# Designing a minibinder against zinc finger BED domain-containing protein 5

The target is zinc finger BED domain-containing protein 5 from *Diatraea saccharalis*.

Target sequence: MLAQLKTVLDDITQMVNFINARPLNSRIFGIICEEMGSIRKQLLLHAEVRWLSRGKVVTRVFELRDEIRMFFLDISVHGVSKYADNFNDFEWLIMAVYLADIFIVLNELN

Starting binder sequence: PSRSERIFVAMMILAAIAKEAGDKEGLKEFREQMKKLAKSKDPKKRRLGKRMLKSFKKLMAQQ

Folding the sequences together gives this model.
């Protein structure tokens, strides 16, 4: 259980870093978000983020899960198609929702 | 479960994940948040923080 939750957090971090690390990827993601009608057009930066601030990053990933899936299907680069597969994996999604809910519960402490 | 119980469980789950990951800085962050809560002027938050610190000690004593 704990190791699987850690893997989901690592996956989220890697997805966010991949999309945000290169200006081209960020622009493509923003275009996908706009075309799909999303209010949000970017993921939150995950750099030196404290644990109790990670909730916003995780929640944004869940909100934009369809846009992220589309992004990784669209770019078709080696080694990253697996991230699109996560959003069709119910176990991965349940754990991602569970993590998002955990962080939301803790927001009441801020 | 009560709101306090959900918050307690959430904090302990994140601390356990940080321990599993070997994230010593994350564990320090959680401990500092628990200490801050244990010094809260709100009696409910104060009791919650003290309970968290007790459980955190137990978590850190495990191998």
């Amino acid at each position: 259980m704990l190791a699987q939750l850690k893997t989901v957090l690592d996956d989220i971090t890697q997805m966010v870093n991949f999309i945000n690390a290169r200006p081209l990827n960020s622009r493509i993601f923003g275009i996908i978000c706009e075309e799909m009608g999303s209010i949000r057009k970017q993921l939150l930066l995950h750099a030196e983020v404290r644990w109790l601030s990670r909730g916003k990053v995780v929640t944004r990933v869940f909100e934009l899960r369809d846009e992220i899936r589309m992004f990784f299907l669209d770019i078709s680069v080696h080694g990253v198609s697996k991230y699109a597969d996560n959003f069709n994996d119910f176990e991965w999604l349940i754990m991602a929702v569970y993590l998002a809910d955990i962080f939301i519960v803790l927001n009441e402490l801020n | 479960p009560s709101r306090s119980e959900r918050i307690f469980v959430a904090m302990m789950i994140l601390a356990a994940i940080a321990k599993e990951a070997g994230d010593k800085e994350g564990l320090k962050e959680f401990r500092e948040q628990m200490k801050k809560l244990a010094k809260s002027k709100d009696p409910k938050k104060r009791r919650l923080g003290k309970r968290m610190l007790k459980s955190f000690k137990k978590l850190m004593a495990q191998q």

Every structure, and every verdict on whether an edit strengthens, weakens or preserves binding, is computed rather than measured.

## Variant 1

Predicted affinity after the binder edits A to V at position 16 and F to H at position 30 stands far below that of the starting design, which remains the current lead. Originally, binder A16 touches target L2, and binder F30 lies against target W51 and L52. The variant cannot be placed reliably on the target. A polar histidine may suit that hydrophobic patch poorly, but either edit could be responsible.

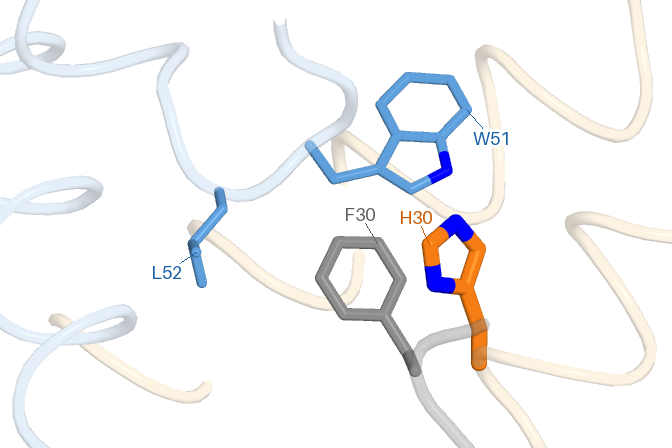
F to H at position 30 beside target W51 and L52, with the old side chain gray, the new one orange and target residues blue. Here and below, any dashes link polar atoms that lie close in one sampled model; the text counts only contacts that most of the models share.

## Variant 2

The predicted outcome of Q to I at position 33 is improved engagement of the target. Both side chains meet target L52, but isoleucine offers the leucine a wholly nonpolar partner, probably a better match than an amide. Binder E20 also gains contact with target K6, while binder E29 and F30 lose their links to L52. This variant becomes the current lead.

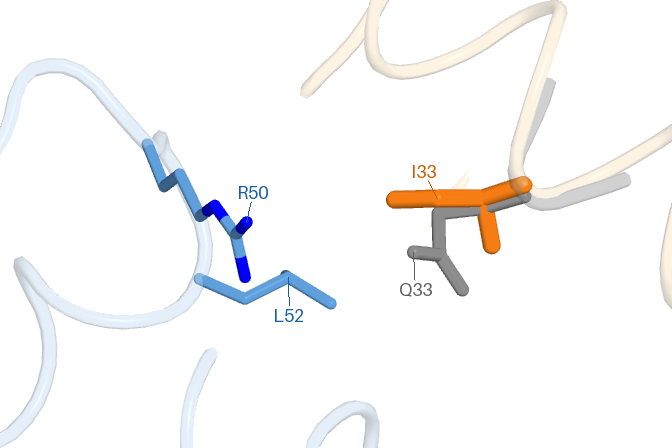
Q to I at position 33, with target R50 and L52.

## Variant 3

Make the edits R to L at position 3 and F to L at position 30, and predicted binding ends up far weaker than the current lead's. Binder R3 forms a salt bridge with target E108, whereas leucine finds no lasting partner. At position 30, the smaller leucine still reaches target W51. The lost charge pair, the lost aromatic ring or both may matter.

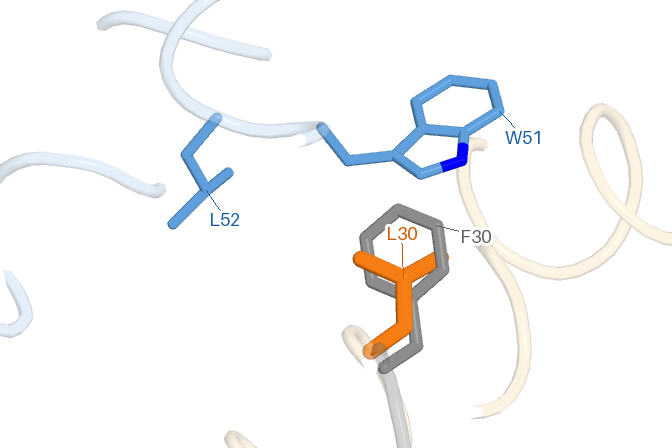
F to L at position 30, with target W51 and L52.

## Variant 4

With A to R at position 10, modelled binding comes out weaker than for the current lead. Arginine keeps alanine's contacts with target I102 and V105 and adds a salt bridge to target D101. Other contacts shift both ways, with binder R3, A21 and I33 losing links to target E108, K6 and L52, respectively. Accommodating a long side chain here may cost more than the new salt bridge returns.

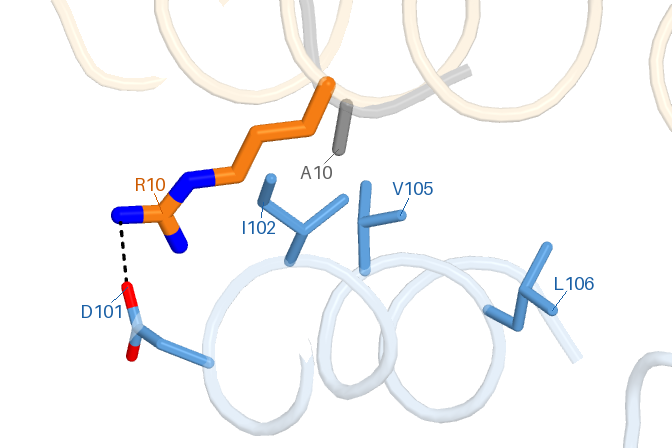
A to R at position 10, with target D101, I102, V105 and L106.

## Variant 5

Against the current lead, E to W at position 29 is predicted to be far worse. Binder E29 rests against target R50 and W51 and hydrogen-bonds to the W51 backbone. Tryptophan retains only the packing with W51, and binder I33 parts from target L52. Extra aromatic surface seems a poor substitute for a carboxylate that accepts a hydrogen bond beside a positive residue.

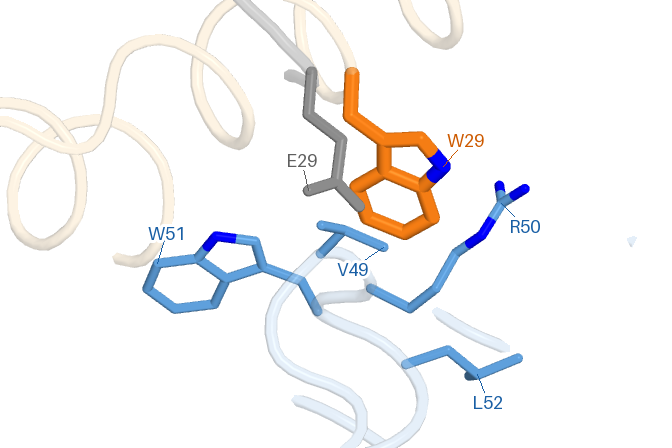
E to W at position 29, with target V49, R50, W51 and L52.

## Variant 6

Computed affinity after A to E at position 10 and E to S at position 20 stands far below that of the current lead. Binder E10 loses alanine's contact with target V105 and brings a negative charge close to target D101. Binder S20 only grazes target K6, which the longer glutamate lies against. Charge repulsion and crowding at position 10 are plausible causes, though the two edits are not separated.

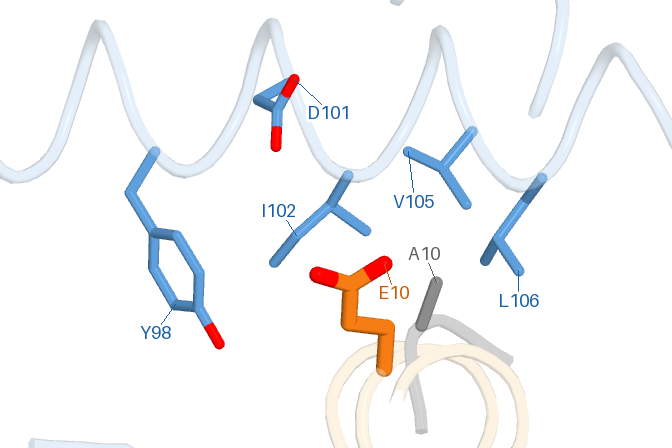
A to E at position 10, with target Y98, D101, I102, V105 and L106.

## Variant 7

The expected outcome of M to F at position 11 and F to L at position 30 is a large loss of binding. In the current lead, binder M11 meets target L106 and binder F30 meets target W51. With hydrophobic contacts on both the first and second binder helices altered, no dependable arrangement of the complex emerges, so there are no new contacts to interpret.

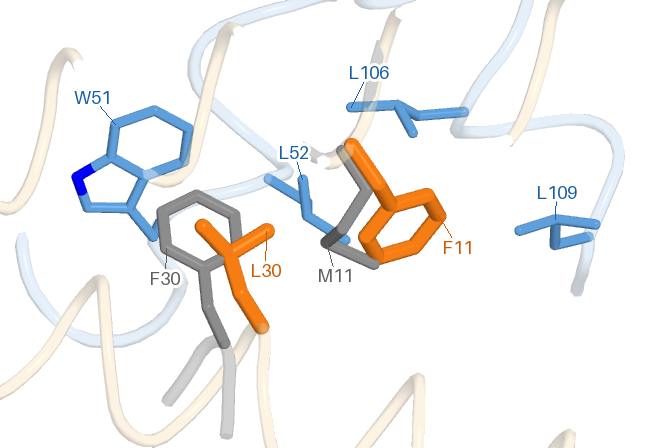
M to F at position 11 and F to L at position 30, with target W51, L52, L106 and L109.

## Variant 8

Make the edit M to F at position 11 alone, and the design ends up a far weaker predicted binder than the current lead. Both residues touch target L106, so the contacts do not explain the loss. Flexible methionine may fit a space that a rigid ring cannot.

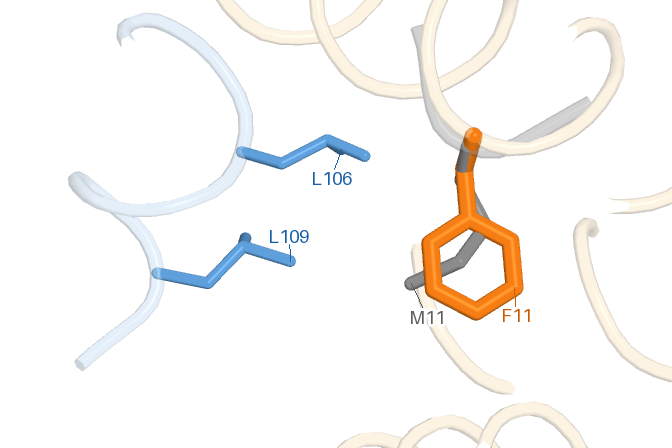
M to F at position 11, with target L106 and L109.

## Variant 9

With A to R at position 18, computed binding comes out far weaker than for the current lead. Binder A18 sits against target W51, and the arginine variant has no trustworthy placement on the target. A site that suits a methyl group probably lacks room for a long, charged chain.

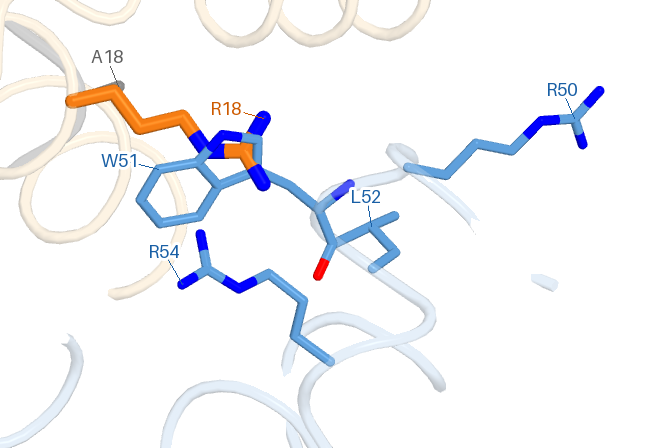
A to R at position 18, laid onto the current lead's pose, with target R50, W51, L52 and R54.

## Variant 10

Compared with the current lead, A to S at position 18 plus E to D at position 20 is predicted to bind worse. Binder S18 only brushes target W51, although binder L14 now reaches that residue. Position 20 trades target K6 for target L2. A hydroxyl beside the tryptophan or an acid too short for the lysine could each contribute.

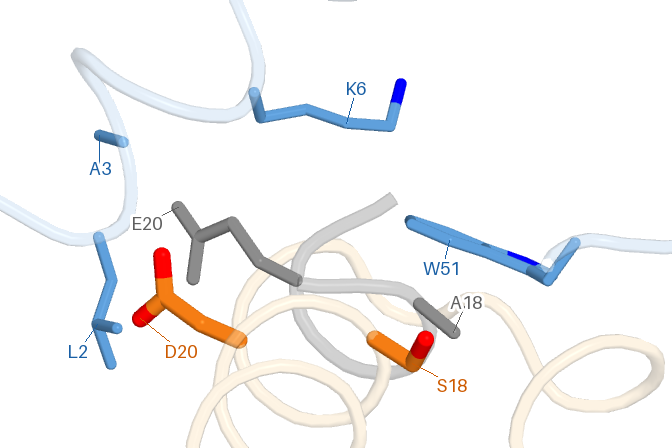
A to S at position 18 and E to D at position 20, with target L2, A3, K6 and W51.

## Variant 11

Predicted affinity after F to E at position 30 stands far below that of the current lead. Phenylalanine contacts target W51, whereas the glutamate variant finds no convincing binding mode. Placing a charge in this hydrophobic setting is likely costly because it must shed its surrounding water.

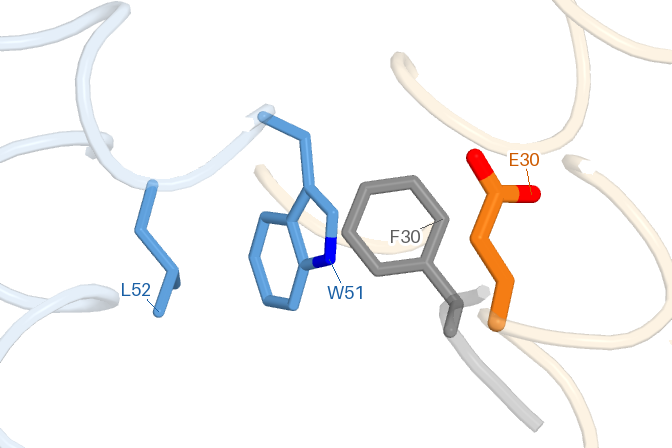
F to E at position 30, with target W51 and L52.

## Variant 12

The modelled outcome of R to L at position 3 and M to F at position 11 is a large loss of engagement. Binder L3 has only a glancing contact with target E108 in place of the salt bridge. Binder F11 still meets target L106, and binder R6 gains target V105. Since F11 alone is very damaging in variant 8, this result says little about position 3.

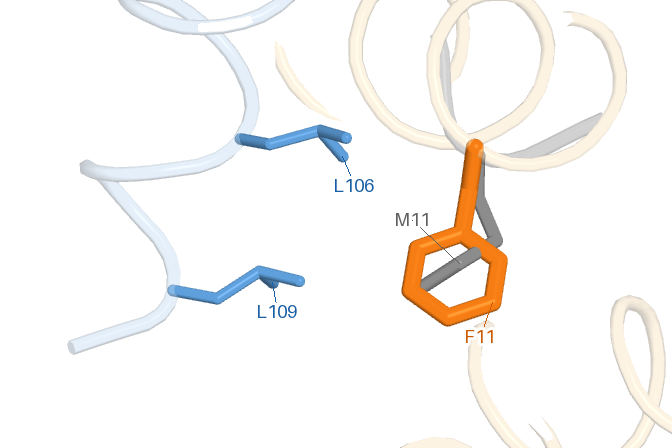
M to F at position 11, beside target L106 and L109.

## Variant 13

Make the edit D to N at position 23, and expected binding ends up far weaker than the current lead's. Binder D23, in the loop between the first two helices, hydrogen-bonds to target W51. Asparagine touches W51 without that bond. Because the two side chains are nearly the same size, the loss points to the charged carboxylate, generally the stronger hydrogen-bond acceptor.

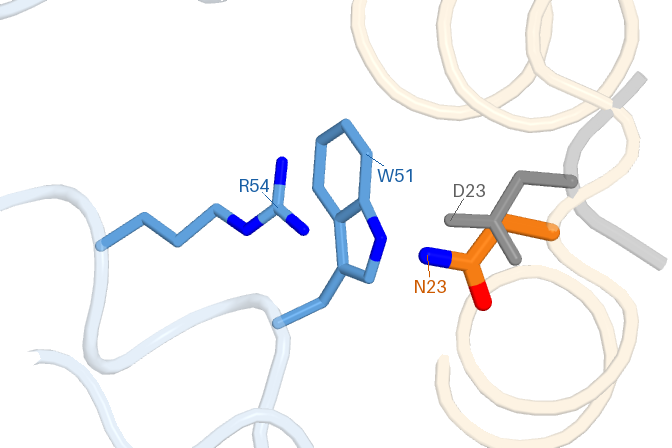
D to N at position 23, with target W51 and R54.

## Variant 14

With I to Q at position 7, predicted binding comes out stronger than for the current lead. Isoleucine touches target L109, while glutamine spans both V105 and L109, so its longer reach may help. The gain comes even though binder R3 loses its salt bridge to target E108 and binder I17 loses target L5. This variant, carrying Q7 and I33, becomes the current lead.

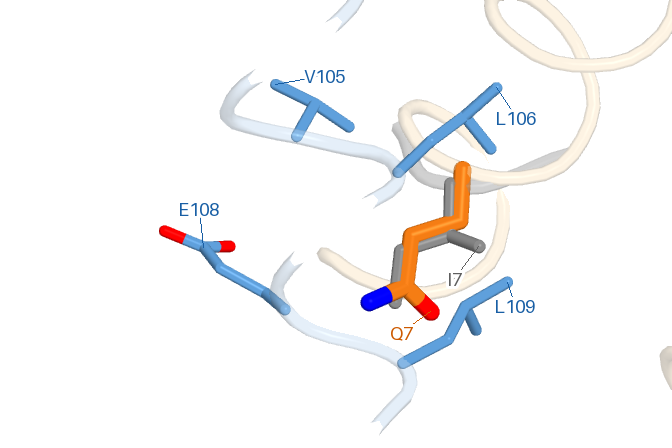
I to Q at position 7, with target V105, L106, E108 and L109.

## Variant 15

Against the current lead, D to M at position 23 is computed to be far worse. Methionine lies against target W51 but lacks aspartate's hydrogen bond, and binder I17 and A18 both lose contact with W51. Gains elsewhere, including the restored salt bridge from binder R3, do not compensate. As with asparagine, touching the tryptophan appears insufficient without the bond.

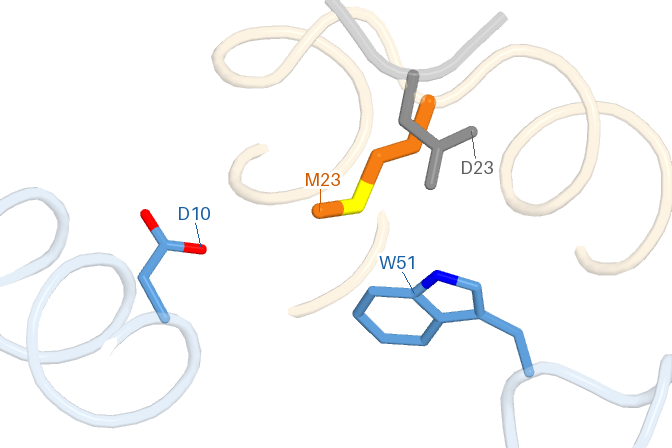
D to M at position 23, with target D10 and W51.

## Variant 16

Modelled affinity after A to S at position 16 and A to S at position 21 stands above that of the current lead. Binder S16 keeps the contact with target L2, binder S21 has a fainter contact with target K6 than alanine does, and binder I17 regains target L5. Small polar residues may suit this end of the helix, but the contacts offer no clear explanation, and neither edit can be credited alone. Both are carried forward into the current lead.

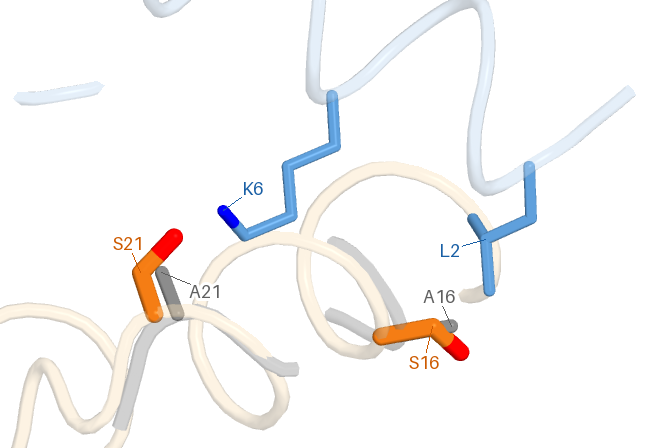
A to S at positions 16 and 21, with target L2 and K6.

## Variant 17

The predicted outcome of F to L at position 30 is a large loss of binding. Leucine keeps the contact with target W51 and adds target L52, while binder D23 gains a salt bridge to target R54, so the contacts do not account for the result. Phenylalanine's broad ring may fit the tryptophan better or brace the binder's own helices. This edit could also underlie the losses in variants 3 and 7.

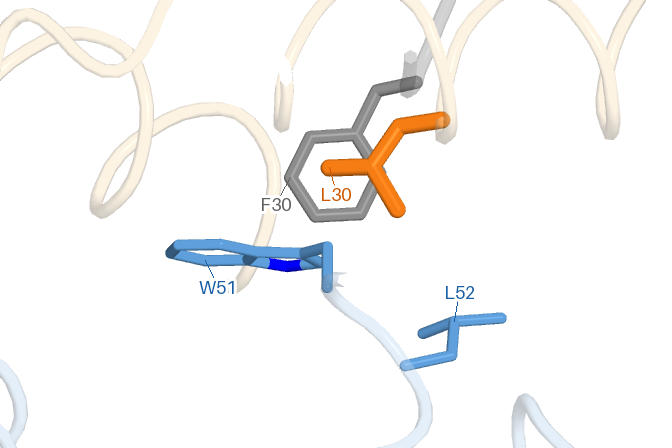
F to L at position 30, beside target W51 and L52.

## The resulting design

The best design is variant 16, which combines I to Q at position 7, A to S at positions 16 and 21, and Q to I at position 33. It is predicted to bind far better than the starting design, and its interface is modelled with confidence.

Final binder sequence: PSRSERQFVAMMILASIAKESGDKEGLKEFREIMKKLAKSKDPKKRRLGKRMLKSFKKLMAQQ

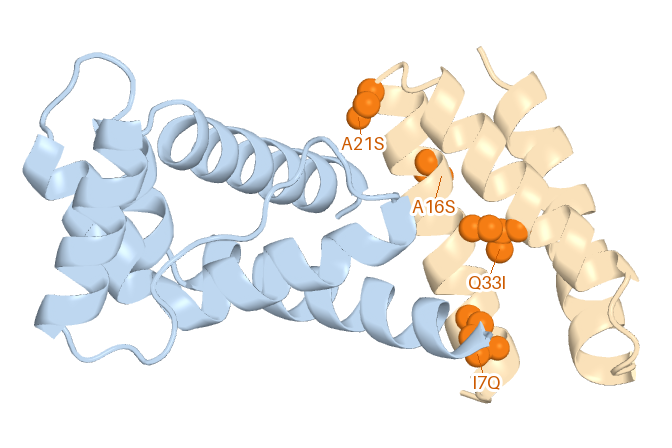
The final complex, with the target pale blue, the binder pale orange and side chains that differ from the start as orange spheres.

## What this target wants from a binder

The predictions favor a closely fitted surround for target W51: a small alanine at binder position 18, a hydrogen-bonding aspartate at 23, a glutamate at 29 to engage the backbone, and phenylalanine at 30. Beside these, nonpolar isoleucine at 33 suits target L52 better than glutamine does.

Along the target helix bearing I102, V105, L106 and L109, they favor glutamine at binder position 7, alanine at 10 and flexible methionine at 11. Binder I13, L14, I17 and L37 supply further hydrophobic contacts across the interface, though no variant tests them. Near target L2 and K6, the favored combination is serine at binder positions 16 and 21 with glutamate retained at 20.

The predictions argue against long, charged residues at binder positions 10 and 18, a rigid ring at 11, removal of the carboxylates at 23 and 29, and replacement of F30, even by leucine. An added salt bridge or contact is not enough reason to keep an edit, since several variants gain one and are still predicted to bind more weakly.